User: The target is an alpha/beta hydrolase from Erysipelotrichales: MDWVVNELKPMIDQKYRTIPFRECTGIGGSSMGGLMAFYTVIRYNQLFSKAACLSPALSLCIHQLQEEMNHHDLNKDTRVYWSFGTGEVSNVQFFLKNIQLFNDEIVRREAQSYIHIVRNGGHNEATWGKQNQLYFDVLWK

The starting antibody Fv, numbered sequentially along each chain, is: VH: QVQLVETGGGLVQPGGSLRLSCEASEITLRKYMMTWVRQAPGKGLEWVSLIYGRSRQYLSDSLKGRFTVSRDNSKNTMNLEMNSLRAGDTAVYYCARYSPSIYSGLDVWGQGTTVTVSS VL: AIQLTQSPSSLSASVGDRVTITCQATHDFVTSINWYQQKPGKAPKLLIYDVSKLYTGVPSRFSGSGFGTTFTFTISSLQPEDIATYFCHQRLFYISIFGPGTKVEIK

Backbone model:
Amino acid sequence: MDWVVNELKPMIDQKYRTIPFRECTGIGGSSMGGLMAFYTVIRYNQLFSKAACLSPALSLCIHQLQEEMNHHDLNKDTRVYWSFGTGEVSNVQFFLKNIQLFNDEIVRREAQSYIHIVRNGGHNEATWGKQNQLYFDVLWK
Amino acid sequence: QVQLVETGGGLVQPGGSLRLSCEASEITLRKYMMTWVRQAPGKGLEWVSLIYGRSRQYLSDSLKGRFTVSRDNSKNTMNLEMNSLRAGDTAVYYCARYSPSIYSGLDVWGQGTTVTVSS
Amino acid sequence: AIQLTQSPSSLSASVGDRVTITCQATHDFVTSINWYQQKPGKAPKLLIYDVSKLYTGVPSRFSGSGFGTTFTFTISSLQPEDIATYFCHQRLFYISIFGPGTKVEIK
């Protein structure tokens, strides 16, 4: 997490300061990349309008993510896609509660948030690869 | 004190329509996750609908196509439009608010309004 | 679809008795459980949220616990004013699911 913040932030701040490209700019990933996708759309919302957050590792930095949301505006045209497989872990309710926490805040700010629960899906590329068309449709249509 | 008041209940024939309203005091409904819950005589609680955020509306699967939930921000009311009513829709209809706290339940309920569908 | 069950459907107990009600999910991803009290002719009142947290003003004789798919609600010492029907409830994102209720009476 700290690596991404310390290395990604300076590069994004330098390259992506123009508003005209925001509508076309999204980020996506799985596991740690899903966490990074969400962090990026929050912290750099002036540059990124869309995030696909697959099986995101939110539990690693819940409070840091909440802090970032408290310090940044969220444009109402922002779209976030979440997914989580019920076969990924034994304590799946903990991870779904974390996603629900951020889903609720995004919707409270009148932006768009979508959740896809994959019944029996694992923490793997097979689960994530099946969703390519779905999250593209949700985020870009 | 935060209060929710339901109105619009009454007697209606099968196939008829009713519109229920929930008016809130001391809160702005747009800021909260708001729900309709019904209870048939002698039965349990049944979720009907939810409205949240700018334009998010959800209905129970069994009621889609017959019921519509909406919010009038200028009047600070939540509405339930019920069409093609059946005897099985006879119930007390409550509006309720999800607590603003994380993972909280429905902390504020109205008194309910009674809908009776009878020939 | 996703359901909650409750047991027993009704019970009678004496003042001072410990009362336990069980809520069981038919699905394996239960995020949280809330408990409500409903007296005849009245709207439900929230007692317990997020499995075990007492709502403001609720007497300490009420408690909740559980994990996975099985959750319990306990009245440690039943009082006359506790005559009511008790419901468990889950919110899962945009949907709400209620248990069928447990009617509690005093002998």

Expert: All structures and binding effects here are computed, not measured.

User: VH Tyr103 grazes target Lys97 and Leu101, and VL Val30 grazes Gln93. With VH Tyr103→Met + VL Val30→Ala, which way would binding move?

Expert: Probably nowhere; the prediction stays flat. VH Met103 packs against target Asp104 and VL Ala30 still grazes Gln93, so little seems at stake. The start remains the working design.

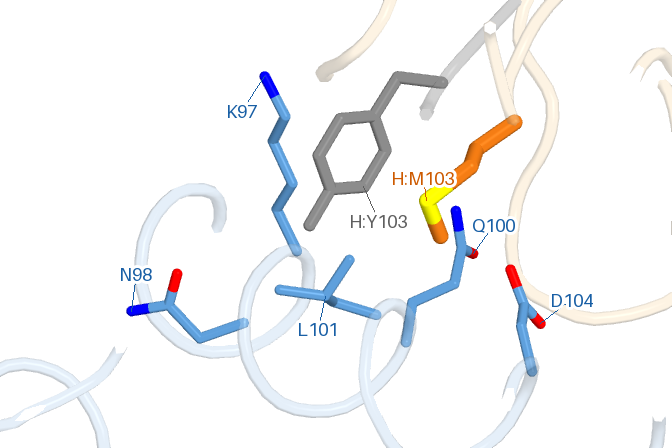
VH Tyr103→Met near target Lys97, Leu101 and Asp104, with the old side chain gray, the new orange and target residues blue. These views use one predicted model apiece and draw its polar contacts as dashes; a bond that most other predictions lack is treated as absent in the text.

User: VH Tyr52 hydrogen-bonds to target Asp104's backbone and touches Val107 and Arg108; VL Thr31 touches Leu96 and Lys97. Does VH Tyr52→Trp + VL Thr31→Val favour binding?

Expert: Predictions favour it, and both swaps enter the working design. VH Trp52 lies against target Asp104 and Val107, VL Val31 keeps threonine's partners, and VL Tyr94 gains Asn103 and Val107. More nonpolar surface against the helix may help, though neither swap is isolated.

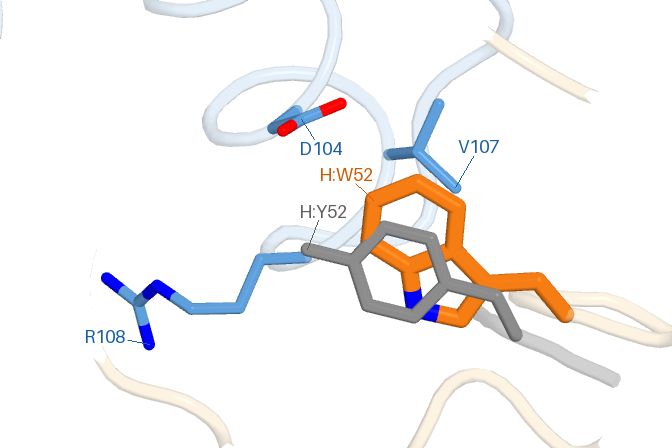
VH Tyr52→Trp beside target Asp104, Val107 and Arg108.

User: In CDR-L3, VL Arg91 forms a salt bridge with target Asp104, and VL Phe93 nestles among Ile99, Gln100, Asn103, Ile115 and Ile117. Is VL Arg91→Asn + VL Phe93→Leu a stronger binder?

Expert: No, it is predicted to be far weaker, with no reliable pose. Losing both the charge pair and the ring plausibly unseats the loop.

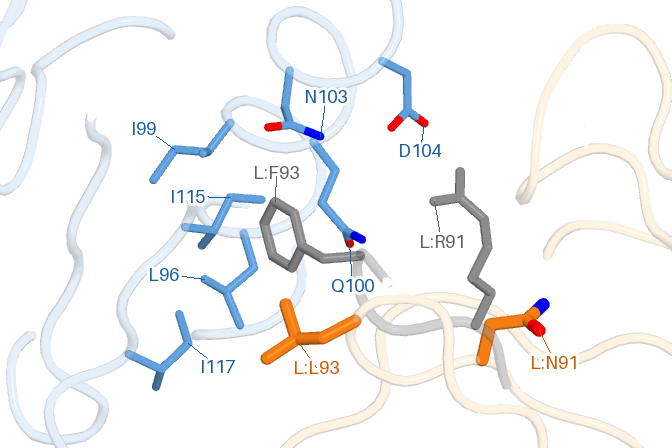
VL Arg91→Asn + VL Phe93→Leu near target Ile99, Asp104 and Ile115.

User: VL Leu92 touches target Ile117. VL Tyr94 contacts Val107 and Ile115 and hydrogen-bonds to Asn103 and Ser113's backbone. What does VL Leu92→Glu + VL Tyr94→Ile do?

Expert: It sharply weakens predicted binding, and the pose is uncertain. Glutamate may suit that nonpolar neighbour poorly, and isoleucine has no hydroxyl to offer.

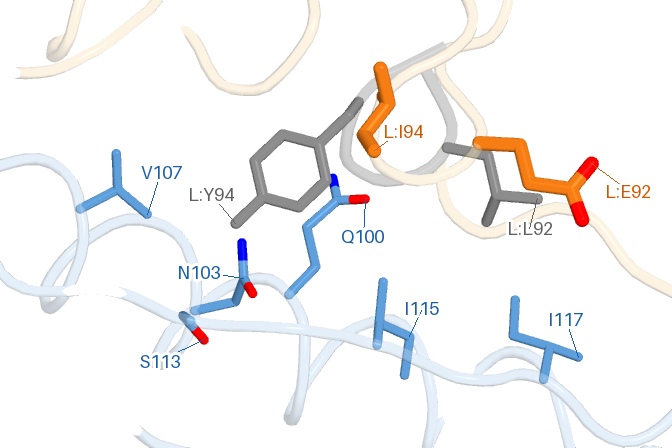
VL Leu92→Glu + VL Tyr94→Ile, overlaid on the earlier pose, near target Asn103 and Ile117.

User: VL Phe29 rests on target Thr86, Leu96 and Ile117, and VL Phe93 on Ile99, Ile115 and Ile117. Where would VL Phe29→Ile + VL Phe93→Tyr take binding?

Expert: Downward, most likely. VL Ile29 loses target Leu96, while VL Tyr93 leaves Ile99 and Ile117 and bonds to Ser113's backbone. Its hydroxyl may draw the ring off the hydrophobic patch.

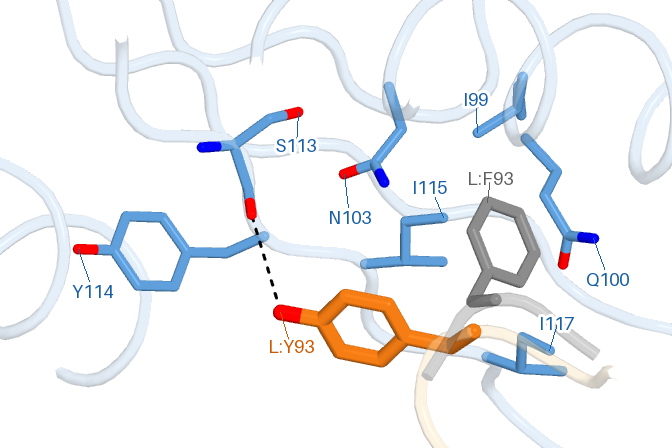
VL Phe93→Tyr near target Ile99, Ser113 and Ile115.

User: VL Phe93 and Tyr94 both cover target Ile115. Does VL Phe93→Ser + VL Tyr94→Ser favour binding or disfavour it?

Expert: Predictions strongly disfavour it. VL Ser93 keeps only a backbone hydrogen bond to target Gln100, and VL Ser94 makes no lasting contact. Serines are probably too small and polar to cover this surface.

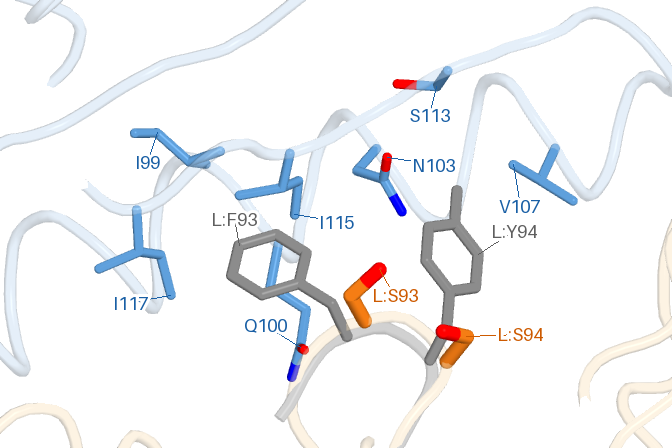
VL Phe93→Ser + VL Tyr94→Ser near target Gln100, Val107 and Ile115.

User: In CDR-H2, VH Gly53 brushes target Val107 and VH Arg56 leans on Tyr114. Is the VH Gly53→Tyr + VH Arg56→Ser mutant stronger?

Expert: No, it is modelled as weaker. VH Tyr53 still only brushes target Val107, and VH Ser56 loses touch. Lost reach or lost glycine flexibility could be responsible.

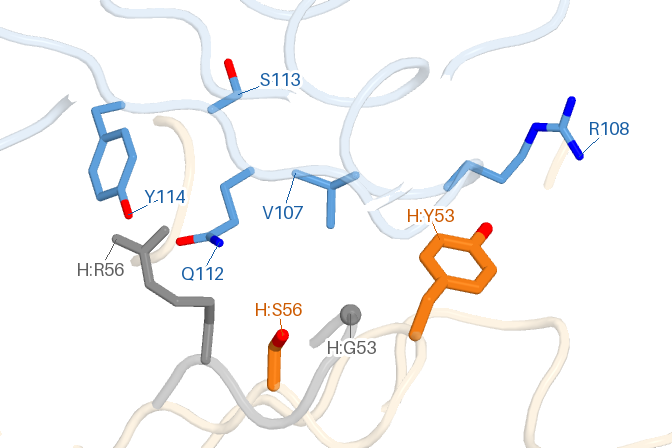
VH Gly53→Tyr + VH Arg56→Ser near target Val107 and Tyr114.

User: VL Leu92 meets target Ile117, and VL Tyr94 spans Asn103 to Ser113. What does VL Leu92→Gly + VL Tyr94→Leu do?

Expert: It greatly weakens predicted binding. VL Gly92 just skims target Gln100, VL Leu94 finds no stable partner, and VL Phe93 loses its backbone bond to Gln100. The whole loop seems to loosen.

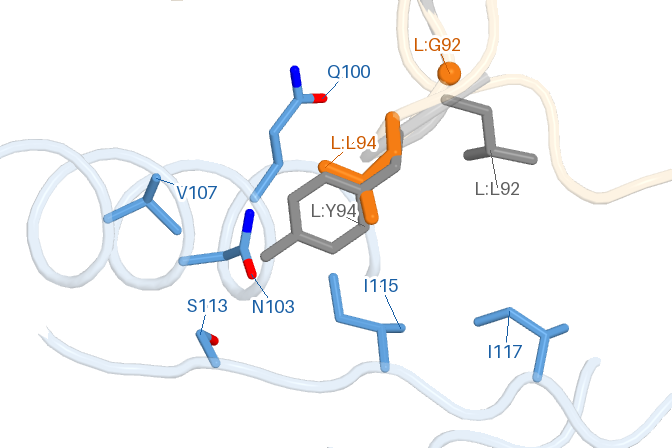
VL Leu92→Gly + VL Tyr94→Leu near target Gln100, Asn103 and Ile117.

User: Suppose the two rings over target Asn103 and Ile115 become VL Phe93→Ile + VL Tyr94→Lys. Which way would binding go?

Expert: Steeply downward, most likely. VL Ile93 retains only target Ile115 and the Gln100 backbone bond, and VL Lys94 settles on nothing. Hydrophobicity alone apparently cannot replace the rings' breadth.

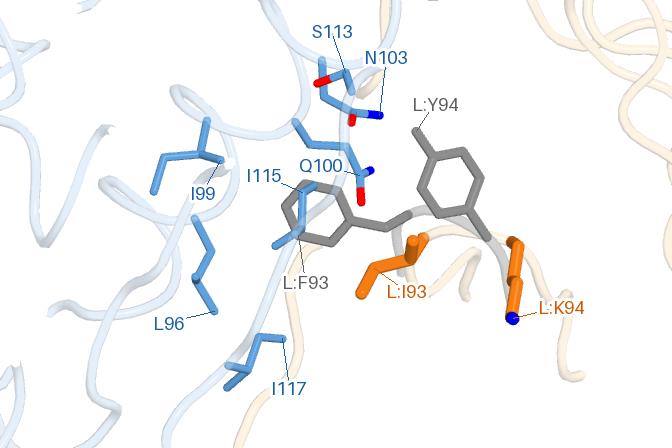
VL Phe93→Ile + VL Tyr94→Lys near target Ile99, Gln100 and Ile115.

User: VH Arg56 touches target Tyr114, and VL Tyr94 bonds to Asn103 and Ser113. Does VH Arg56→Leu + VL Tyr94→Asn favour binding or disfavour it?

Expert: Neither, predictions suggest, so the working design stands. VH Leu56 only grazes target Val107 and VL Asn94 disengages. The contacts don't explain this tolerance, but it suggests the earlier VL Tyr94 mutants owe much of their decline to the accompanying swaps.

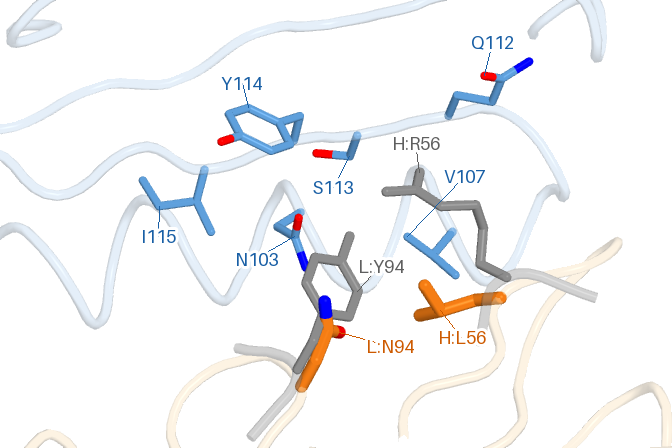
VH Arg56→Leu + VL Tyr94→Asn near target Asn103, Val107 and Tyr114.

User: Neither VH Tyr58 nor VH Ile102 consistently touches the target. Is VH Tyr58→Gln + VH Ile102→Pro a stronger binder?

Expert: Yes, it is predicted stronger and becomes the working design. VH Pro102 meets target Leu101, while VH Gln58 stays clear. VL Val31 gains a backbone bond to Lys97, VL Phe67 reaches Phe94 and VL Phe93 adds Leu96, though some CDR-H2 contacts fade. Proline may stiffen CDR-H3 helpfully, but either swap could contribute.

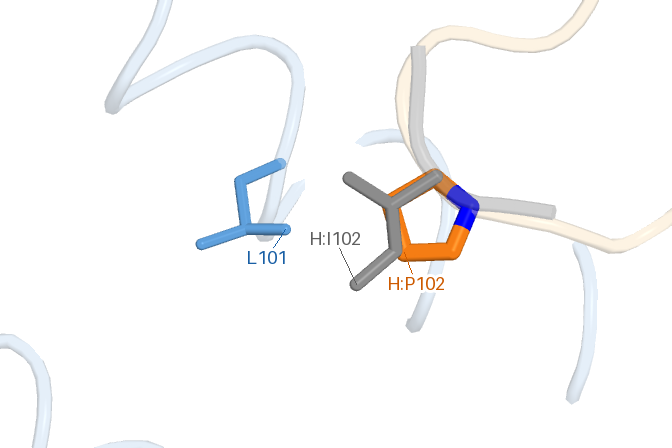
VH Ile102→Pro beside target Leu101.

User: VH Arg56 now bonds to target Ser113's backbone besides touching Tyr114; VL Leu92 still meets Ile117. What does VH Arg56→Tyr + VL Leu92→Arg do?

Expert: It weakens modelled binding severely. The pose shifts: VH Tyr56 disengages, VL Arg92 only skims target Gln100, and CDR-H3 leaves Leu101. A charge beside Ile117 may again be unwelcome.

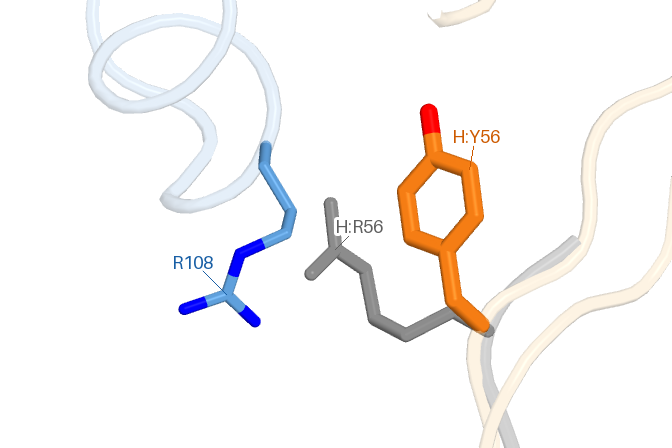
VH Arg56→Tyr near target Arg108, with the old binder overlaid on the new pose.

User: VL Val31 sits against target Leu96 and Lys97, and VL Phe93 on the patch around Ile99. Where would VL Val31→Phe + VL Phe93→His send binding?

Expert: Far downward, most likely, and no trustworthy pose emerges. Phenylalanine may crowd the helix, and histidine may be too polar for the patch.

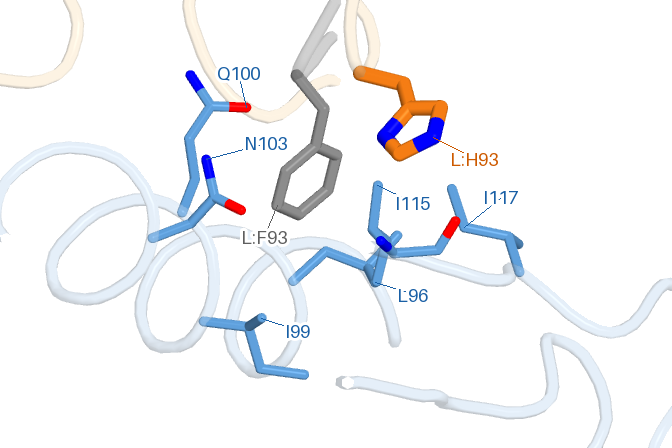
VL Phe93→His, overlaid on the earlier pose, near target Leu96, Ile99 and Ile115.

User: VH Met33 grazes target Val107, while VL Phe93 bridges helix and strand. Does VH Met33→Tyr + VL Phe93→Ile favour binding?

Expert: Predictions heavily disfavour it. VH Tyr33 hydrogen-bonds to target Asn103 and Asp104, but VL Ile93 keeps only Ile115 and Ile117. The new bonds apparently cannot offset its lost helix contacts.

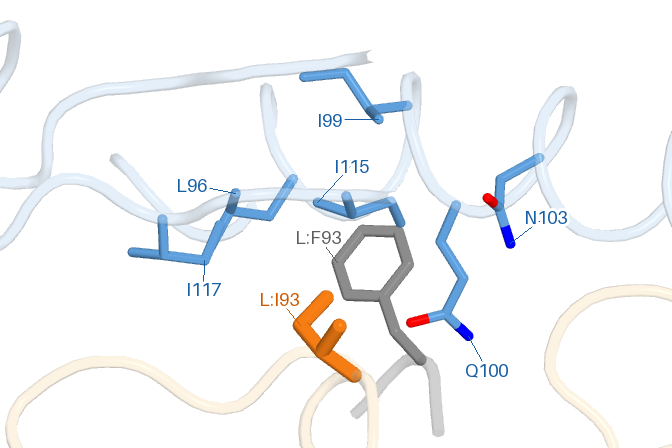
VL Phe93→Ile near target Ile99, Ile115 and Ile117.

User: VL Phe29 touches target Thr86, Val92 and Leu96; VL Val31 touches Leu96 and Lys97. Is VL Phe29→Leu + VL Val31→Ile stronger?

Expert: No, it is expected to bind about as well and is not kept. VL Leu29 retains only target Thr86, while VL Ile31 adds Gln93 and Gln100, perhaps compensating.

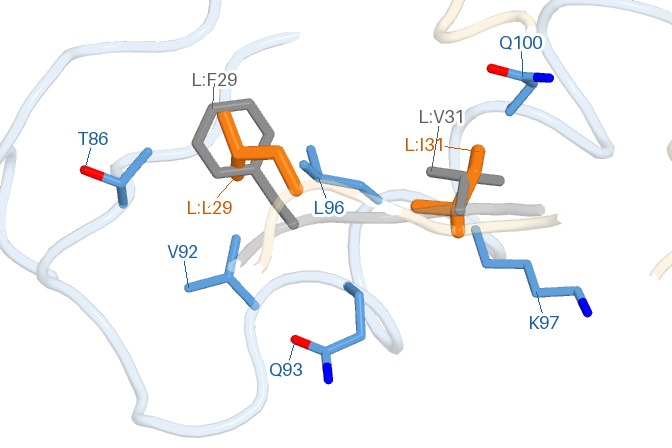
VL Phe29→Leu + VL Val31→Ile near target Thr86, Leu96 and Lys97.

User: Which design is best overall?

Expert: The one carrying VH Tyr52→Trp + VH Tyr58→Gln + VH Ile102→Pro + VL Thr31→Val, with a confident pose and far better predicted binding than the start: VH: QVQLVETGGGLVQPGGSLRLSCEASEITLRKYMMTWVRQAPGKGLEWVSLIWGRSRQQLSDSLKGRFTVSRDNSKNTMNLEMNSLRAGDTAVYYCARYSPSPYSGLDVWGQGTTVTVSS VL: AIQLTQSPSSLSASVGDRVTITCQATHDFVVSINWYQQKPGKAPKLLIYDVSKLYTGVPSRFSGSGFGTTFTFTISSLQPEDIATYFCHQRLFYISIFGPGTKVEIK

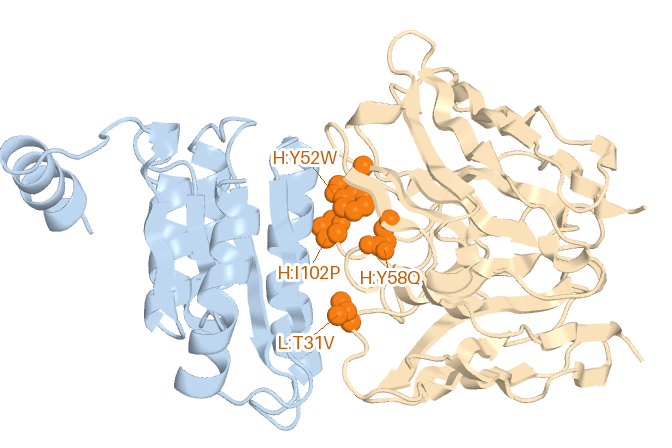
The final complex, target pale blue and binder pale orange, with changed side chains as orange spheres.

User: What does this target want from a binder?

Expert: Predictions favour VL Phe93 lying between the target's helix (Leu96, Ile99, Gln100, Asn103) and strand (Ile115, Ile117), with nonpolar VL Leu92 beside it. Every mutant changing either fares worse, though always alongside another swap.

Around that core, they favour a mid-sized aliphatic residue at VL 31, VH Trp52 on target Val107 and VH Pro102 on Leu101. Salt bridges join VL Arg91 to target Asp104, VL Asp50 to Lys97 and VH Arg30 to Glu110, though none is tested alone. VL 29, VL 94 and VH 56 tolerate some replacements.

The changes to avoid, by these predictions, are charge or glycine at VL 92, and smaller or more polar side chains at VL 93.